Interviewer: The starting design is an 84-residue minibinder against calmodulin from Pezizomycotina.

Binder: SNLELMLGILDRFFERVKRDFKREFNRIRRRFGRRFRRAGGDGREVARLEREYSREMRRLIRNFFLDVAKIVKIFDALLAMLAQ

Target: MTGQITTKELGTVMRSLGQNPSESELQDMINEVDADNNGTIDFPEFLTMMARKMKDTDSEEEIMEAFKVFDRDNNGFISAAELRHVMTSIGEKLTDDEVDEMIREADQDGDGRIDYNEFVQLMMQK

Modelled complex:
Amino acid sequence: MTGQITTKELGTVMRSLGQNPSESELQDMINEVDADNNGTIDFPEFLTMMARKMKDTDSEEEIMEAFKVFDRDNNGFISAAELRHVMTSIGEKLTDDEVDEMIREADQDGDGRIDYNEFVQLMMQK
Amino acid sequence: SNLELMLGILDRFFERVKRDFKREFNRIRRRFGRRFRRAGGDGREVARLEREYSREMRRLIRNFFLDVAKIVKIFDALLAMLAQ
Repeated sequence: MTGQITTKELGTVMRSLGQNPSESELQDMINEVDADNNGTIDFPEFLTMMARKMKDTDSEEEIMEAFKVFDRDNNGFISAAELRHVMTSIGEKLTDDEVDEMIREADQDGDGRIDYNEFVQLMMQK
Repeated sequence: SNLELMLGILDRFFERVKRDFKREFNRIRRRFGRRFRRAGGDGREVARLEREYSREMRRLIRNFFLDVAKIVKIFDALLAMLAQ
């Protein structure tokens, strides 16, 4: 069904993303969908794309893409400010303590930043 | 709208990723805090605990970075679809 989704389908996607919404929450989300399809995006296509992206693994290409998400200045480093900035969407921010711990664990040489090599070491670790 | 629903899904996923990280971060901090106190001044035991703490914390941090990158890639893909 183009532009139409059931609570079962939405629930399956939400759970694959680590969420566990109630049936009433799923129904509320579906009730908010614009039934006239005035957007340019097909909701089933969105769900398929999301499922594919969540299956991506930690290949070197994926690690490089992840680094670029956090290195917003494209200077080869991830700073505490950049970590906070990536997390500034609506919702709860990481605390300073949490960000500092992330830097401390990844930044083995203590300059307060994470370079690409340190990031790769963190991501390729099992 | 469909866009509002999609953004809502991404927001809820992002909140869950942050909540799970904060919960596990605190659990690791508390568990190792007790173990460090029990070790006292035993330098060899403290060094062993530091390595274990770092291993667990790095695993948590790695998973968090991967999850956030996936969220951003999904958002970027959504924007690309809207530009079509």

How does it sit?

Designer: The structures and binding effects here all come from computation, not experiment. Two binder helices meet the target. On helix 2, F64, F65 and V68 settle into a hydrophobic patch that includes target F70, M87 and M102. On helix 1, K22 and R29 form salt bridges with acidic target residues.

Interviewer: What does R58→N do? That helix 2 arginine lies against target L122 and hydrogen-bonds to Q125 and the backbone of E105.

Designer: It gives a predicted loss. The model cannot place this mutant reliably, but asparagine is probably too short to reach the same partners.

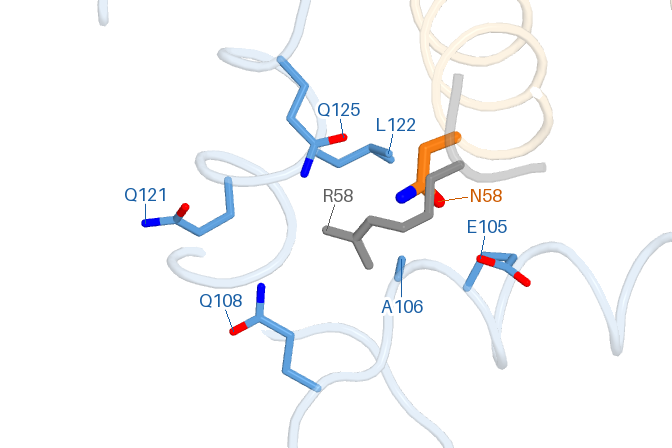
R58→N near target E105, L122 and Q125, with the old side chain gray, the new one orange and target residues blue. Only one of the repeated predictions is pictured each time, with dashes for its possible hydrogen bonds; the discussion ignores those that don't recur across predictions.

Interviewer: And F21→Y + Y53→L? On helix 1, F21 touches target L94, E98 and M102; on helix 2, Y53 hydrogen-bonds to target E101.

Designer: This mutant is expected to be a weaker binder, so the start remains our baseline. Its pose is uncertain. Leucine cannot make tyrosine's hydrogen bond, but either change could be responsible.

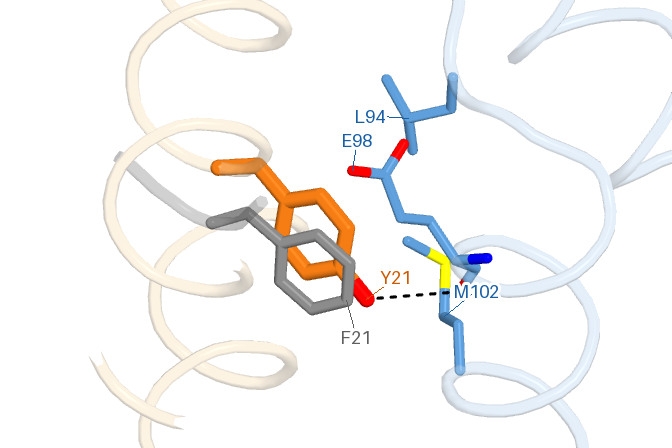
F21→Y beside target L94, E98 and M102.

Interviewer: What about K70→F, on helix 2? The lysine rests on target M54 and bonds to its backbone.

Designer: That is a large predicted gain, and it becomes the baseline. The pose shifts, and the ring nestles among target L17, L47, M50, A51 and M54. Such a nonpolar pocket likely suits phenylalanine much better than a charged side chain.

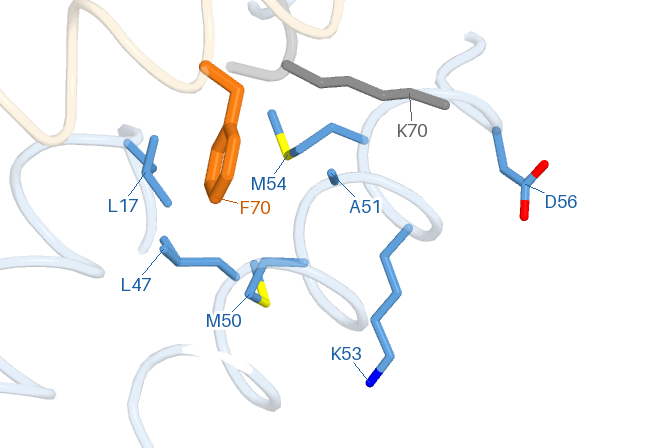
K70→F with target L17, L47, M50, A51 and M54.

Interviewer: Take F13→I + M57→N. On helix 1, F13 now covers target L47, T48 and A51; on helix 2, M57 lies along target E101 and E105.

Designer: By the model, it is far less likely to bind. Isoleucine reaches only target L47, while asparagine hydrogen-bonds to both glutamates. Those bonds may not repay the lost nonpolar surface, though the two changes cannot be separated.

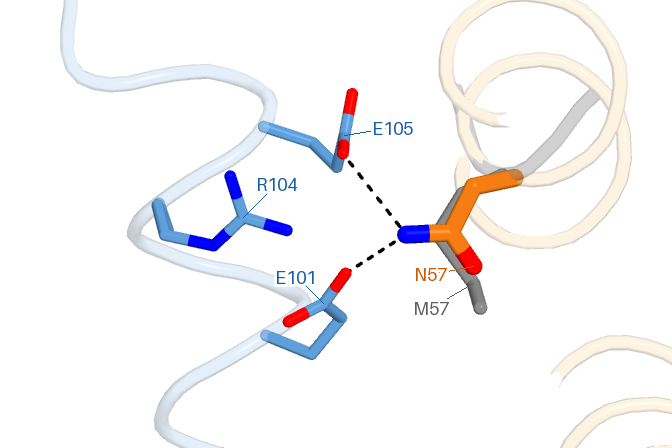
M57→N near target E101, R104 and E105.

Interviewer: How does I9→D + K22→H fare, on helix 1? I9 touches target T2, F43 and P44, and K22 forms salt bridges with target E92 and E98.

Designer: It is expected to be a stronger binder, and both changes carry forward. Aspartate keeps the old neighbours and adds a hydrogen bond to the backbone of target G3. Histidine gives up the salt bridges but hydrogen-bonds to target E98. Either new bond might contribute.

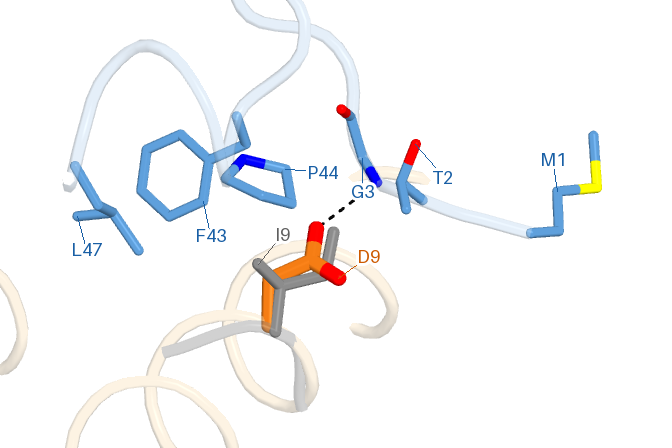
I9→D beside target T2, G3, F43 and P44.

Interviewer: And K18→F + F65→R? On helix 1, K18 bonds to the backbone of target E92, while F65 sits among target F70, L83, I114, F119, L122 and M123.

Designer: The predicted loss is large. The pose moves, neither new residue holds a lasting contact, and binder F21 loses its partners. Putting a charge where a ring was buried is a plausible cause, though this pair doesn't isolate it.

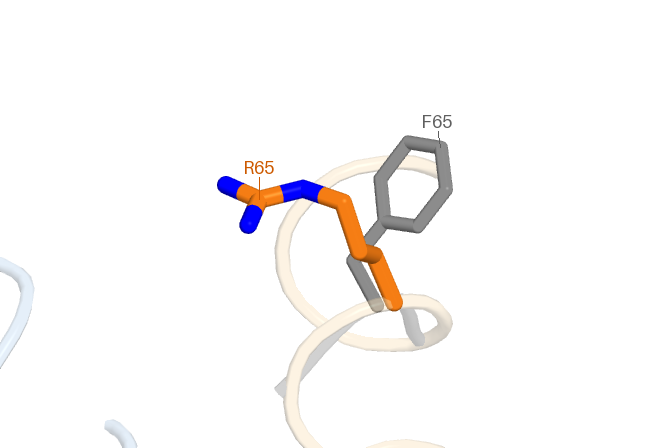
F65→R, with the old binder laid onto the new pose and no target residue close enough to draw.

Interviewer: What of F14→K + K18→F? On helix 1, F14 has no consistent partner in the baseline, and K18 has that bond to target E92.

Designer: This mutant is more likely to bind, by the model, and becomes the baseline. K14 forms a salt bridge with target E92 and bonds to the backbone of I90. F18 lies against target M87, I90, E92 and L94. The swap seems to give both charge and ring suitable neighbours. It also casts more suspicion on F65→R in the previous mutant.

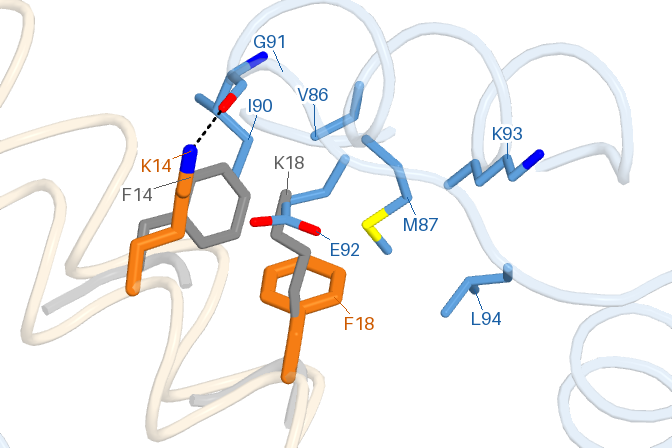
F14→K + K18→F with target M87, I90, E92 and L94.

Interviewer: What happens with L10→M? That helix 1 leucine touches target L47.

Designer: Predicted binding is about the same, so the baseline stays. Methionine meets the same residue and apparently does the same nonpolar job.

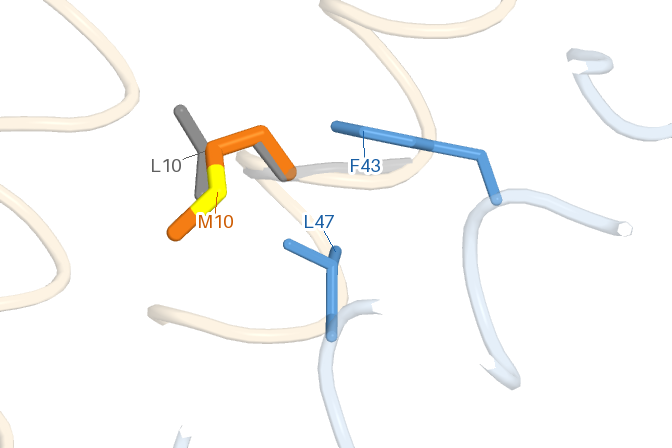
L10→M near target F43 and L47.

Interviewer: And D9→E + F70→L? D9 bonds to the backbone of target G3, and binder F70 contacts target L17, L47, M50 and A51.

Designer: There is no clear predicted gain or loss. Glutamate keeps the bond, and leucine stays in the pocket, trading target L47 for M54. That suggests the pocket needs hydrophobic bulk, not necessarily a ring.

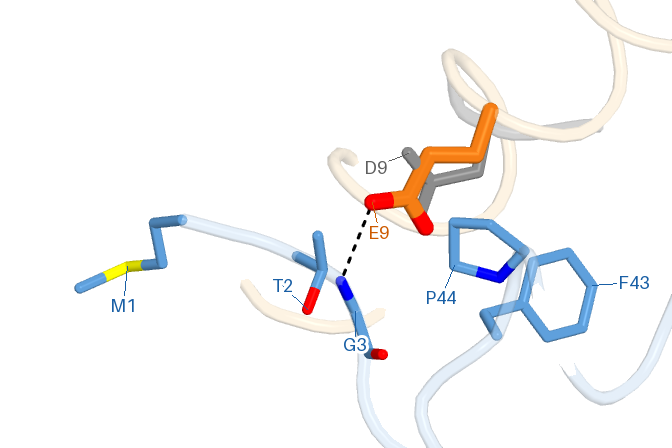
D9→E beside target T2, G3, F43 and P44.

Interviewer: How about F21→Y alone? The phenylalanine now rests on target L94 and E98.

Designer: It is expected to bind about as well. Tyrosine touches target E98 and M102, so there seems to be room for its hydroxyl. This hints that Y53→L mattered in the earlier pair, although the baseline was different.

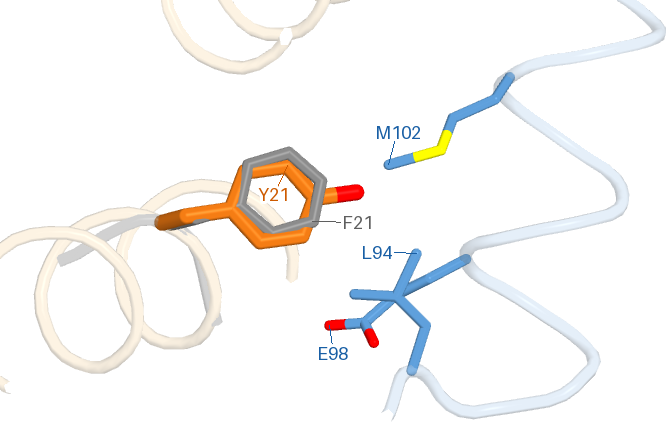
F21→Y with target L94, E98 and M102.

Interviewer: What does I74→S do? This helix 2 isoleucine contacts target L17 and L47.

Designer: By the model, binding is about as likely. Serine only grazes target L17, and the contacts don't explain why the lost packing costs so little.

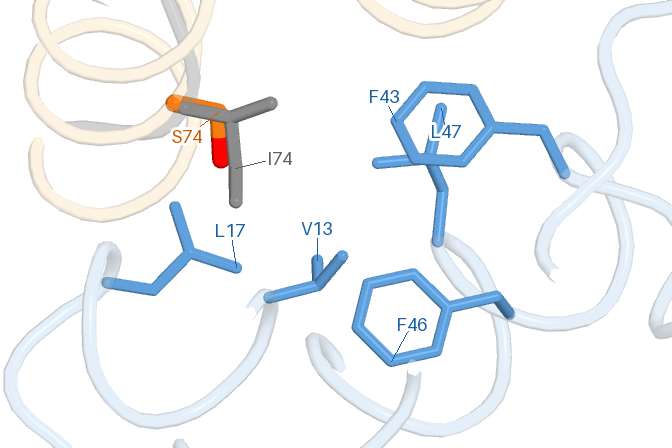
I74→S near target L17, F43 and L47.

Interviewer: And F18→I, where the ring spans target M87, I90, E92 and L94?

Designer: The prediction hardly moves. Isoleucine retains only target E92, so the ring's wider reach appears dispensable, at least with binder K14 present.

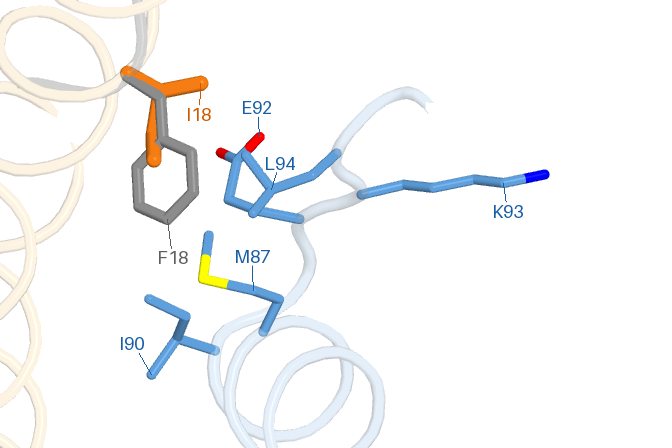
F18→I beside target M87, I90, E92 and L94.

Interviewer: Consider L5→F + K73→R. Early in helix 1, L5 touches target M1, T2 and G3; on helix 2, K73 meets target L17, E65 and V69.

Designer: It is expected to be neither stronger nor weaker. Phenylalanine keeps only target M1, while arginine adds a salt bridge to target E62 and a bond to the backbone of L17. The effects may cancel, or both may be small.

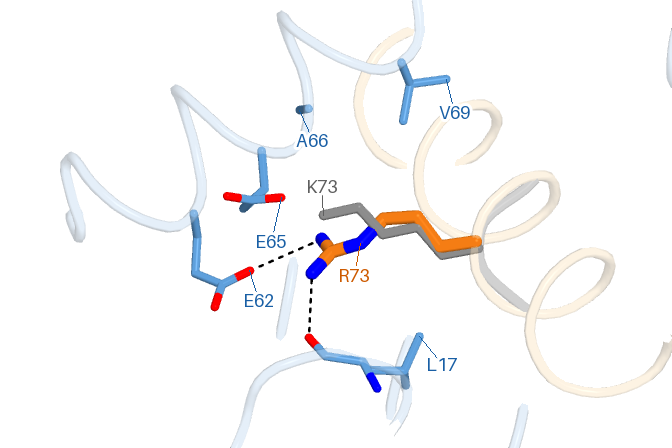
K73→R with target L17, E62, E65 and V69.

Interviewer: What about F65→W + F75→R? F65 fills its hydrophobic pocket, and F75, farther along helix 2, leans on target I90.

Designer: Predicted binding stays level. Tryptophan occupies much the same pocket and bonds to the backbone of target M102; arginine bonds to that of target S89. The pocket seems to accept a larger aromatic group.

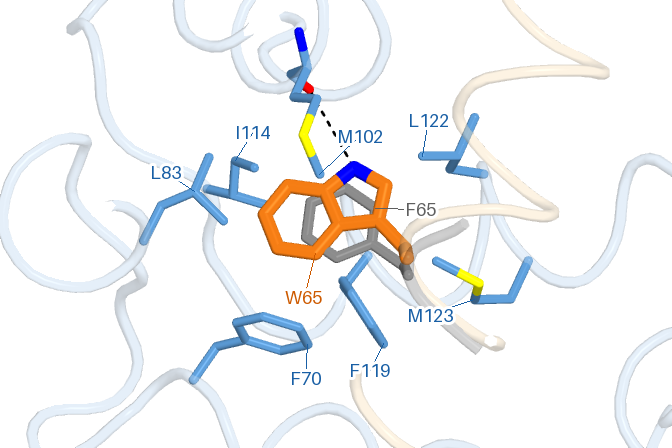
F65→W among target F70, L83, M102, F119 and M123.

Interviewer: And A69→V? That helix 2 alanine sits against target A66 and V69.

Designer: It is about as likely to bind, by the model. Valine also reaches target F70, but binder R58 and R62 lose hydrogen bonds to target Q125, perhaps offsetting the extra packing.

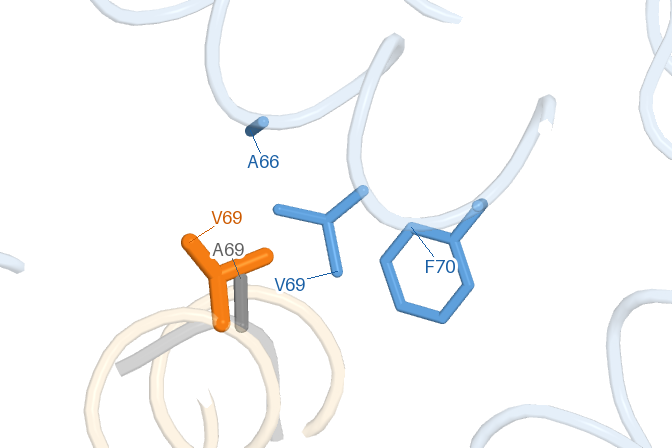
A69→V beside target A66, V69 and F70.

Interviewer: How does R55→S + R58→K fare? On helix 2, R55 just brushes target Q125, while R58 bonds to it and to the backbone of target E105.

Designer: Expected binding is essentially unchanged. Serine has no lasting contact, and lysine loses the bonds but still lies along target E105 and L122. Given the asparagine mutant, length or charge may matter more at 58 than those bonds.

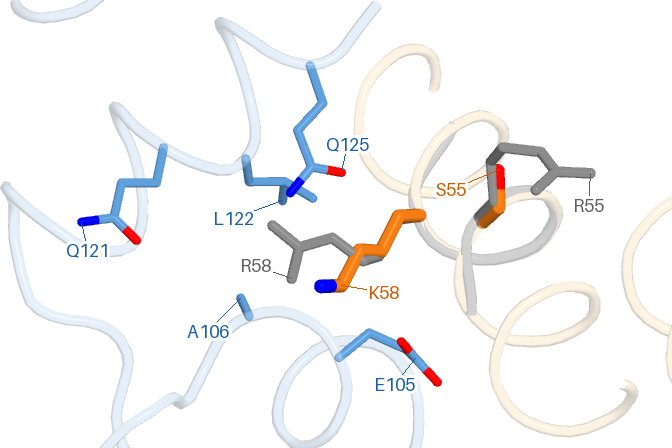
R55→S + R58→K near target E105, L122 and Q125.

Interviewer: And A69→V + F75→R together, replacing the alanine by target A66 and V69 and the ring on target I90?

Designer: The model again predicts little difference. Valine adds target F70 and arginine bonds to the backbone of target S89, with no sign that they reinforce each other.

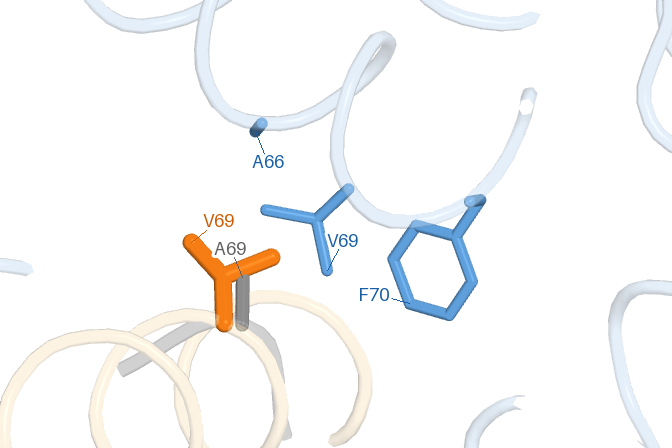
A69→V with target A66, V69 and F70.

Interviewer: Which design comes out best overall?

Designer: The one carrying I9→D + F14→K + K18→F + K22→H + K70→F. It is expected to be a far stronger binder than the start, and its interface is modelled with confidence.

Its sequence: SNLELMLGDLDRFKERVFRDFHREFNRIRRRFGRRFRRAGGDGREVARLEREYSREMRRLIRNFFLDVAFIVKIFDALLAMLAQ

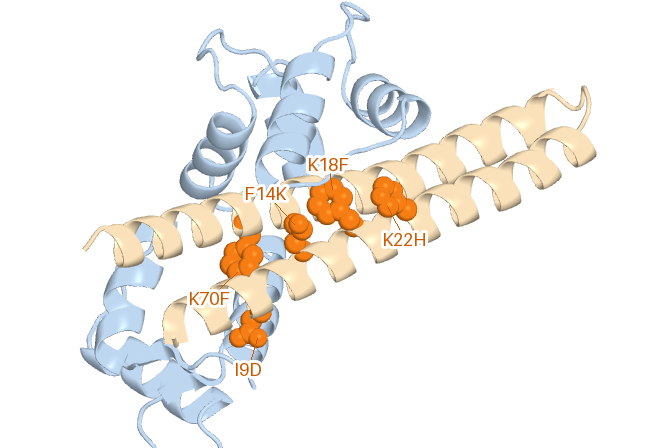
The whole final complex, with the target pale blue, the binder pale orange and side chains that differ from the start as orange spheres.

Interviewer: So what does this target want from a binder?

Designer: The predictions favor hydrophobic anchors on helix 2. Binder position 65 suits phenylalanine or tryptophan in the pocket around target L83, F119 and M123, with binder F64 and V68 alongside. Position 70 suits phenylalanine or leucine against target L17, M50 and A51.

Around those anchors, they favor an acidic residue at 9 to meet the backbone of target G3, together with histidine at 22 by target E98. They also favor lysine at 14 by target E92, paired with a nonpolar residue at 18, and a long, positive side chain at 58. Positions 10, 69, 74 and 75 look more forgiving.

They argue against a positive charge at either anchor and against asparagine at 58. Shrinking binder F13, Y53 or M57 also looks risky, though that evidence comes only from paired changes.